Engineer: Our target is a DUF465 domain-containing protein from bacteria, and the binder is a nanobody. Residue numbers count straight along each chain as shown.
Target: MTSNHQQREQASPSFDELQASHRQYEQRLEELKKKAWLTPDEELEEKRLKKLKLQLNDQMASLRRAVS
Starting nanobody: QVQLQESGGGLVQAGGSLRLSCAASGHTSSIVSNGWFRQAPGKEREFVGAIKVEFGTLSYADSVKDRFTISRDNAKNTVYLEMNNLKPEDTAVYYCAARVAIPLGGGLEDYRHYWGQGTQVTVSS

Computed backbone of the complex, before any changes:
Amino acid sequence: MTSNHQQREQASPSFDELQASHRQYEQRLEELKKKAWLTPDEELEEKRLKKLKLQLNDQMASLRRAVS
Amino acid sequence: QVQLQESGGGLVQAGGSLRLSCAASGHTSSIVSNGWFRQAPGKEREFVGAIKVEFGTLSYADSVKDRFTISRDNAKNTVYLEMNNLKPEDTAVYYCAARVAIPLGGGLEDYRHYWGQGTQVTVSS
Repeated sequence: MTSNHQQREQASPSFDELQASHRQYEQRLEELKKKAWLTPDEELEEKRLKKLKLQLNDQMASLRRAVS
Repeated sequence: QVQLQESGGGLVQAGGSLRLSCAASGHTSSIVSNGWFRQAPGKEREFVGAIKVEFGTLSYADSVKDRFTISRDNAKNTVYLEMNNLKPEDTAVYYCAARVAIPLGGGLEDYRHYWGQGTQVTVSS
């Protein structure tokens, strides 16, 4: 009978990983903002990215409260 | 709450030039972009070009970008489409459009599109 070397599980994304995703979404939103006219697909993408950014902000705020 | 009226359409010979105008009235301070679209008989409406009110950023469809020019007179709330070296395939009803920002509060906004009635451009060979 051998003990299991079950190690620490990989946690959810770190604060730094959330920040990197937030910057990627911001960069894409800035690209869309430069266009004079968006296609319907680009309008859907813009809306989705804004929503994802808000979710990342909430996740980052939660991490700050949990670890401080 | 925005009304758009196109003018300047007509019959022109191939190789000729024409300038369309689109006058906006109503709540025009909320317009963030103006666009030009066209629709030939039996075809779907297609994008021609657009201008963003802020900084005058321009975008054109590949089929027209060496021949068509969009400009905007901010004082008159009027956008223009200058069409040069016209071809029979440019024959269509041309529509002016406006993208209007609607504030929702909290820094968020929605967008609404308004359309003109269209003006006919016919290019004869």
How does the starting design sit?

Analyst: It sits over the target's Lys35–Leu38 loop and the helices on either side. The binder's Phe37, Phe47, Ala50 and Ala97 all pack on the target's Trp37. Ser33 in CDR1 also touches Trp37 and hydrogen-bonds to the backbone of Ala36, while Lys52 in CDR2 reaches the backbone of Lys33 and packs on Ala36. In CDR3, Arg99 packs on Trp37 and forms salt bridges with Glu43 and Glu46, and His113 packs on Trp37 and hydrogen-bonds to Glu43. All of this is computed, not measured: the structures are predicted, and a variant's rank reflects how well a structure prediction model rates its interface.

Engineer: Start with two larger aromatics, Ser33Tyr/His113Phe. What happens?

Analyst: The double mutant ranks lower than the starting design, which stays the best design so far. Neither new side chain gets a trustworthy placement, so the old contacts with Ala36, Trp37 and Glu43 can't be counted on. Phenylalanine can't hydrogen-bond to Glu43 as histidine does, which may contribute, but the pair doesn't show which mutation matters more.

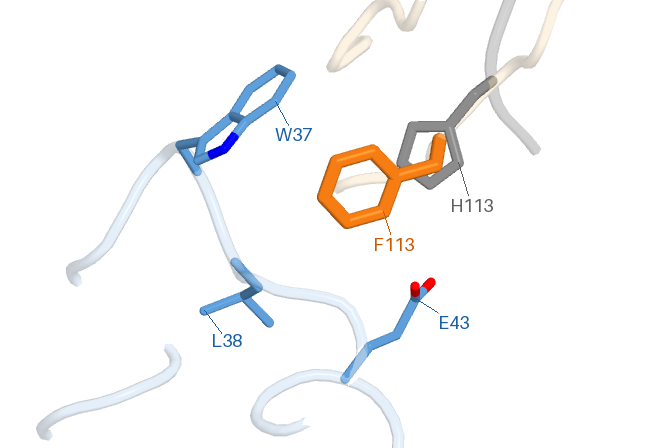
Close-up of His113Phe, with the old side chain in gray, the new one in orange and the target's Trp37, Leu38 and Glu43 in blue. Dashes in these pictures mark polar contacts in a single prediction; the text goes by what most predictions agree on, which may be fewer bonds.

Engineer: Next is Ala101Ser in CDR3, a small polar swap. Does it register?

Analyst: Hardly: this mutant ranks level with the best design so far, which is kept. Residue 101 has no steady contact with the target as alanine or as serine, so a small change there probably has little to act on.

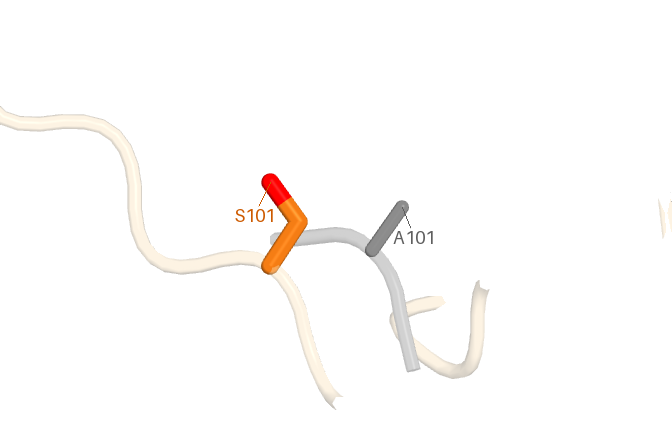
Close-up of Ala101Ser, where no target residue is close enough to be drawn.

Engineer: What about Ala50Leu in CDR2, which adds greasy bulk?

Analyst: It ranks far lower, and the best design so far is unchanged. Ala50 packs on the target's Ala36 and Trp37, whereas the model can't place Leu50 with confidence. The likely reason is size: leucine may be too big for the space that alanine fills beside Trp37.

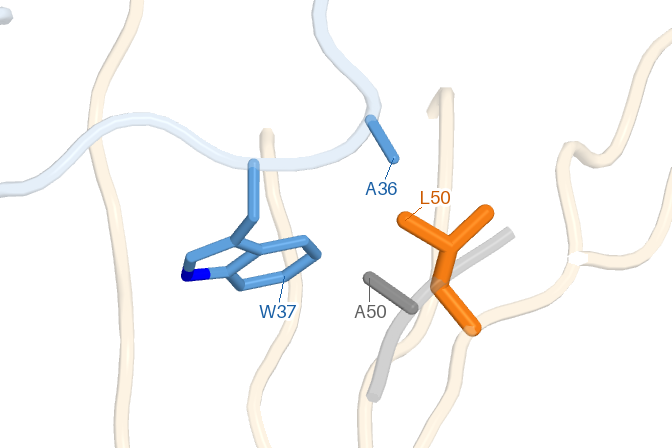
Close-up of Ala50Leu beside the target's Ala36 and Trp37.

Engineer: And the same mutation with a proline nearby, Ala50Leu/Lys52Pro?

Analyst: That mutant ranks lower too, so it isn't carried forward. Both positions lose a dependable pose, and with them the packing of Ala50 and the contacts of Lys52 with Lys33 and Ala36. Proline's side chain can't hydrogen-bond as lysine's does, but Ala50Leu ranks far lower by itself, so proline's own share is unclear.

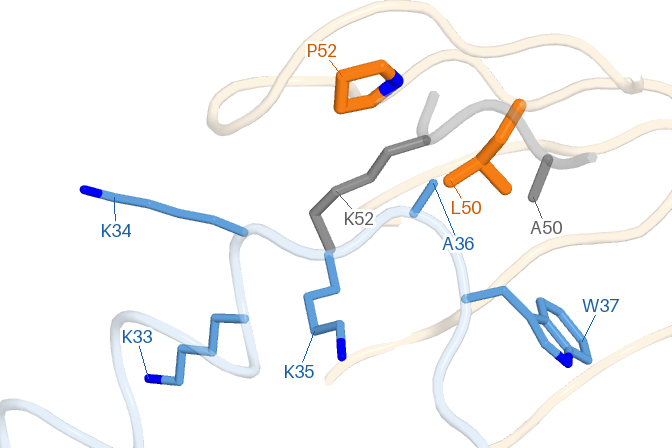
Close-up of Ala50Leu/Lys52Pro near the target's Lys33, Lys34, Lys35, Ala36 and Trp37.

Engineer: Lys52 faces a stretch of target lysines. How does Lys52Asp/Ala98Phe do?

Analyst: It ranks lower, and the best design so far stands. An acidic residue near Lys33, Lys34 and Lys35 looks sensible on charge, yet Asp52 isn't placed confidently, and neither is Phe98. Ala98 only brushes Trp37 to begin with. The contacts don't reveal which mutation is to blame.

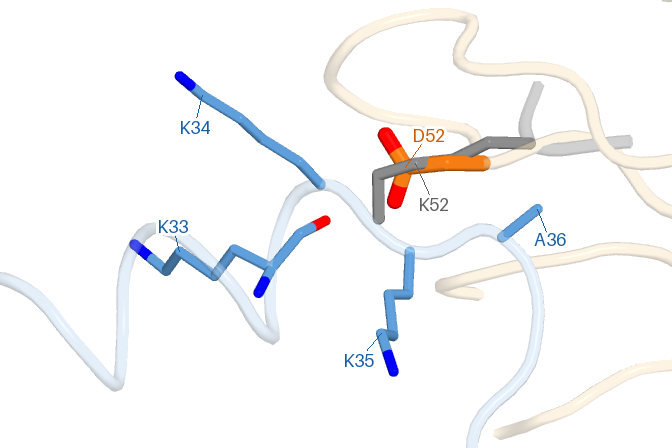
Close-up of Lys52Asp near the target's Lys33, Lys34, Lys35 and Ala36.

Engineer: Then Ser33Gln/Arg99Lys, which keeps a polar residue at one site and a positive charge at the other?

Analyst: This one ranks lower as well and is set aside. Ser33's hydrogen bond to Ala36 and Arg99's salt bridges with Glu43 and Glu46 are no longer reliably modelled. Keeping the charge at 99 isn't enough to rescue the pair, though the fault could lie with the larger glutamine at 33.

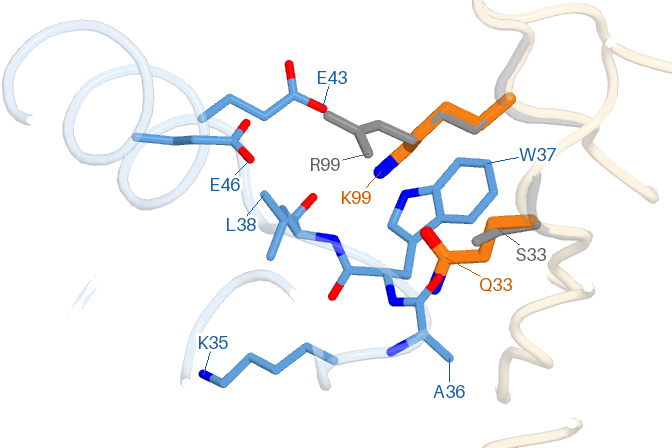
Close-up of Arg99Lys and Ser33Gln, with the variant laid onto the earlier design's pose, near the target's Lys35, Ala36, Trp37, Leu38, Glu43 and Glu46.

Engineer: Ala97Met puts a longer hydrophobic side chain in CDR3. Does Trp37 accept it?

Analyst: Apparently not: the mutant ranks lower, and the best design so far remains. Ala97 packs on Trp37, but Met97 has no pose worth trusting. Methionine is much larger than alanine, so crowding is a reasonable inference.

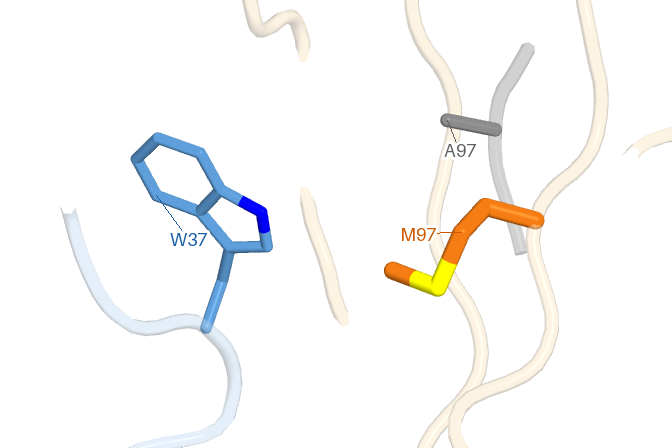
Close-up of Ala97Met beside the target's Trp37.

Engineer: Lys52Arg/Tyr111His is milder chemistry. Any movement?

Analyst: None to speak of; it ranks about the same, and the best design so far is retained. Arg52 keeps the hydrogen bond to the backbone of Lys33, though it now packs on Lys33 instead of Ala36. His111, like Tyr111, lies at the fringe of Glu46 and Lys50. Arginine keeps lysine's positive charge, which fits a neutral result.

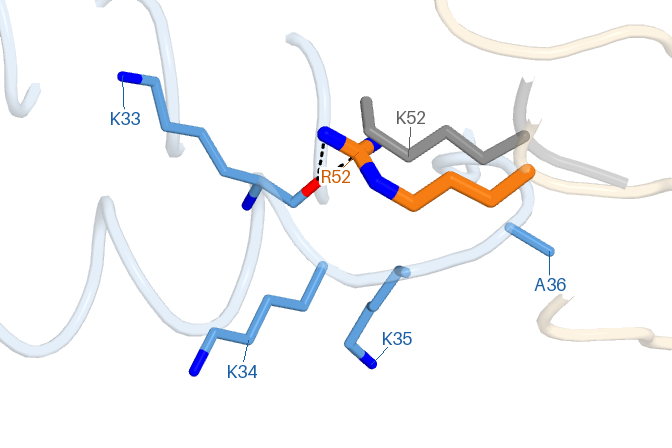
Close-up of Lys52Arg near the target's Lys33, Lys34, Lys35 and Ala36.

Engineer: What does Thr57Asp/Tyr111Val do?

Analyst: It ranks higher and becomes the best design so far, so both mutations are carried forward. The contacts change little: residue 57 still only grazes Lys34 and Ala36, while residue 111 shifts from the edge of Glu46 and Lys50 to the edge of Glu43. That doesn't explain the gain, and neither mutation can claim it alone.

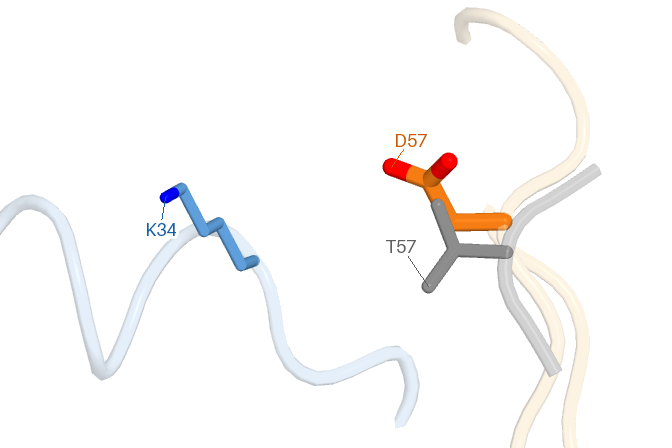
Close-up of Thr57Asp near the target's Lys34.

Engineer: On that background, how does Ser33Leu/Ala50Ser fare?

Analyst: It ranks far lower, and the best design so far stays put. Ser33's hydrogen bond to the Ala36 backbone and Ala50's packing on Ala36 and Trp37 both give way to uncertain placements. Leucine can't make that hydrogen bond, a likely part of the loss, but the effect of Ser50 can't be separated.

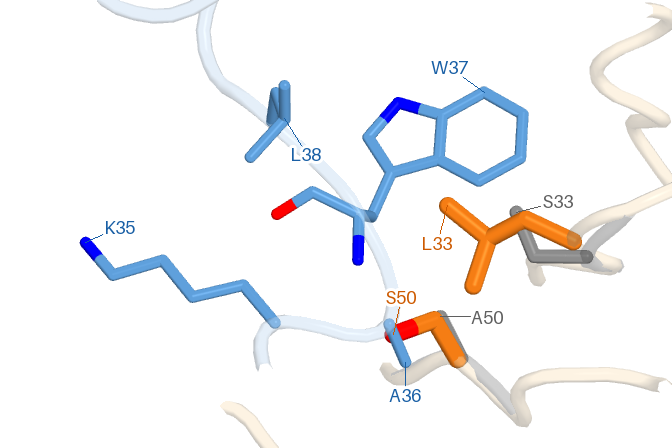
Close-up of Ser33Leu and Ala50Ser, with the variant laid onto the earlier design's pose, near the target's Lys35, Ala36, Trp37 and Leu38.

Engineer: Val32Leu sits next door in CDR1. Does it matter?

Analyst: Not noticeably: it ranks on a par with the best design so far, which is kept. Residue 32 has no steady contact with the target either way. Arg99 gains packing on Leu38, but that brings no clear change in rank.

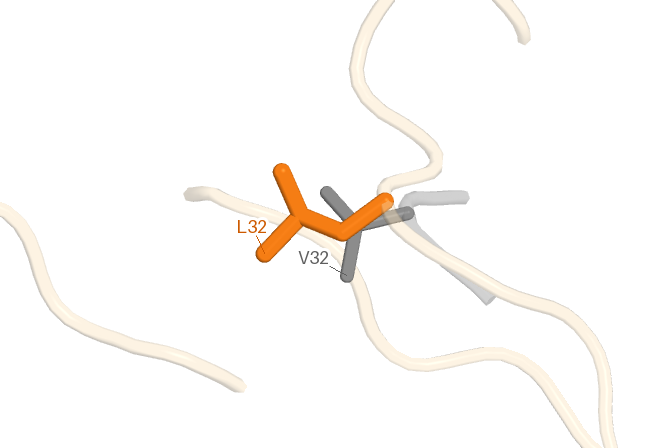
Close-up of Val32Leu, where no target residue is close enough to be drawn.

Engineer: Back to position 52, with Lys52Asn alone?

Analyst: This mutant ranks higher and is the new best design so far. Lys52 hydrogen-bonds to the backbone of Lys33 and packs on Lys35 and Ala36; Asn52 hydrogen-bonds to the backbone of Lys33, Lys34 and Lys35. Nearby, Glu54 gains a salt bridge with Lys33, and Phe55 packs on Lys33 and Lys34. Asparagine probably helps by staying polar while removing a positive charge from beside the target's lysines.

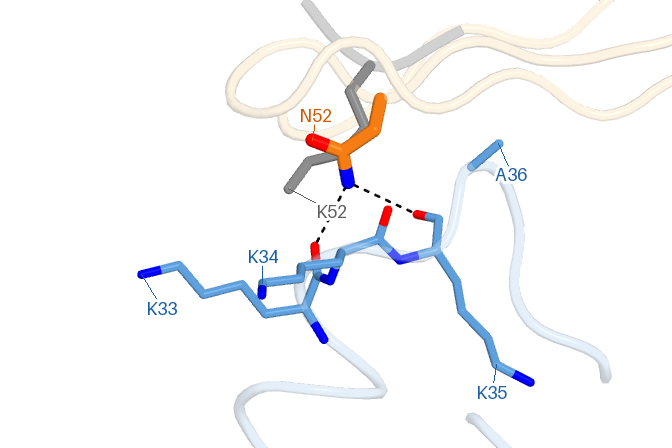
Close-up of Lys52Asn near the target's Lys33, Lys34, Lys35 and Ala36.

Engineer: Arg99Ile tests position 99 alone. What changes?

Analyst: The mutant ranks lower, leaving the best design so far in place. Ile99 still packs on Trp37 but loses Leu38 and the salt bridges with Glu43 and Glu46. Packing by Glu109 on Lys50 and by His113 on Trp37 also disappears, although Ser33 gains contact with Trp37. Isoleucine has no charge to offer the two glutamates, which likely accounts for much of the drop.

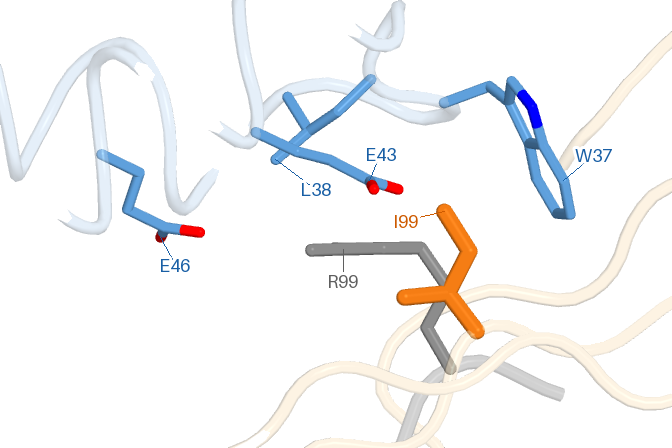
Close-up of Arg99Ile near the target's Trp37, Leu38, Glu43 and Glu46.

Engineer: And Gly35Pro/Leu108Arg?

Analyst: It ranks far lower and is dropped. The new residues do make contact: Pro35 packs on Trp37, and Arg108 packs on Leu54 as Leu108 does. Asp57 also gains a hydrogen bond to the backbone of Ala36. Yet Ala50 and Ala97 lose their packing on Trp37, and His113 loses its bond to Glu43. That weaker hold on Trp37 fits the fall, but which mutation causes it is open.

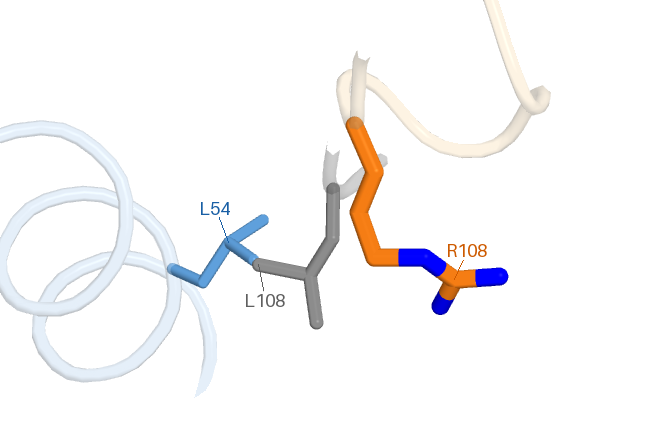
Close-up of Leu108Arg near the target's Leu54.

Engineer: How about Ala50Leu/Gly106Arg?

Analyst: This pair ranks far lower, so the best design so far is unchanged. Neither Leu50 nor Arg106 is placed reliably. Ala50Leu does as badly alone in the starting design, so its bulk could explain the result, and Gly106Arg can't be judged from this pair.

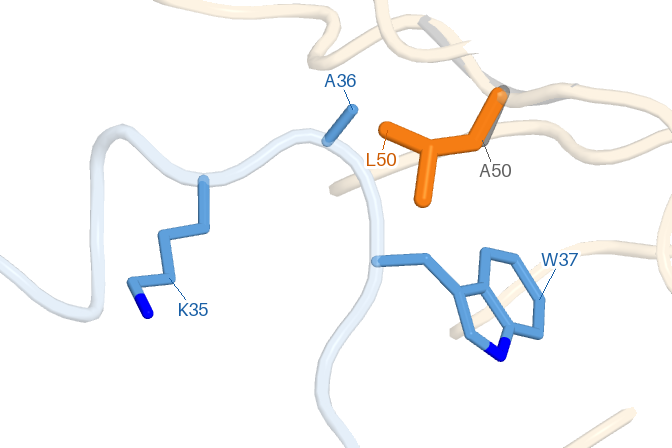
Close-up of Ala50Leu, with the variant laid onto the earlier design's pose, near the target's Lys35, Ala36 and Trp37.

Engineer: Now Asp57Thr/Gly106Arg, which returns position 57 to its original residue?

Analyst: It ranks higher and becomes the best design so far. Thr57 hydrogen-bonds to the backbone of Lys34, where Asp57 only packs on that residue. Arg106 packs on Leu54, which Gly106 scarcely reaches, plausibly because it has a side chain to reach with. Ser33 regains Trp37 and Leu108 gains Lys50, while Asn52 gives up some contact with Lys34 and Lys35. The two mutations share the credit.

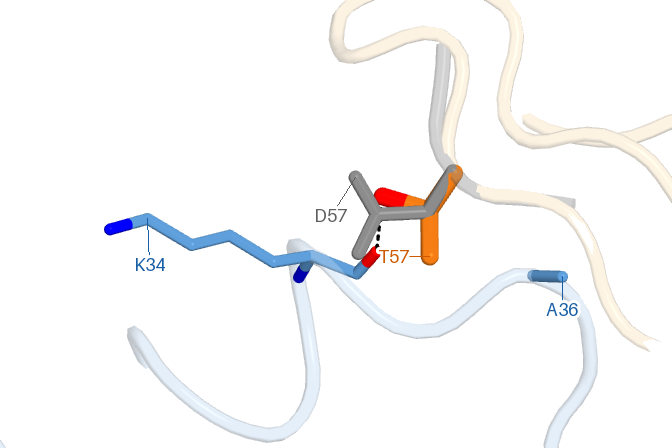
Close-up of Asp57Thr near the target's Lys34 and Ala36.

Engineer: Where does that leave the design overall?

Analyst: That mutant is the overall best, and it ranks far higher than the start. It differs from it by Lys52Asn, Gly106Arg and Tyr111Val. The model is only moderately confident in its interface, and whether it really binds is unknown.
Final nanobody: QVQLQESGGGLVQAGGSLRLSCAASGHTSSIVSNGWFRQAPGKEREFVGAINVEFGTLSYADSVKDRFTISRDNAKNTVYLEMNNLKPEDTAVYYCAARVAIPLGRGLEDVRHYWGQGTQVTVSS

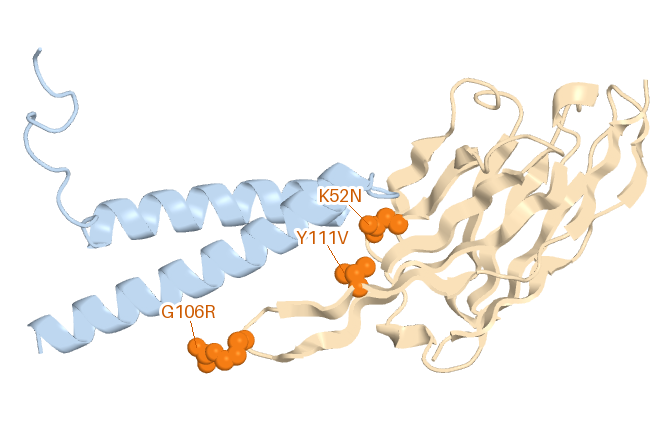
The whole final complex, with the target in pale blue, the binder in pale orange and the side chains that differ from the start as orange spheres.

Engineer: So what does this target want from a binder?

Analyst: The predictions favor a close fit around the target's Trp37. Binder positions 50 and 97 want alanine: leucine at 50 and methionine at 97 each rank lower alone. Phe37 and Phe47 pack there too, but they are never varied. Serine looks best at 33, though its replacements are only tried alongside other mutations.

Arg99 suits Glu43 and Glu46, and losing its charge to isoleucine costs rank. Lysine there is tested only in a pair. His113 also serves Glu43, with similar doubt about its one replacement.

Along the target's Lys33–Lys35 stretch, position 52 favors a small, neutral, polar asparagine. Arginine brings no gain, and aspartate and proline appear only in lower-ranking pairs. Threonine at 57 and arginine at 106 look useful together, the latter against Leu54, while valine at 111 arrives in a helpful pair but isn't proven alone. Above all, avoid adding bulk beside Trp37 or giving up the charge that meets the glutamates.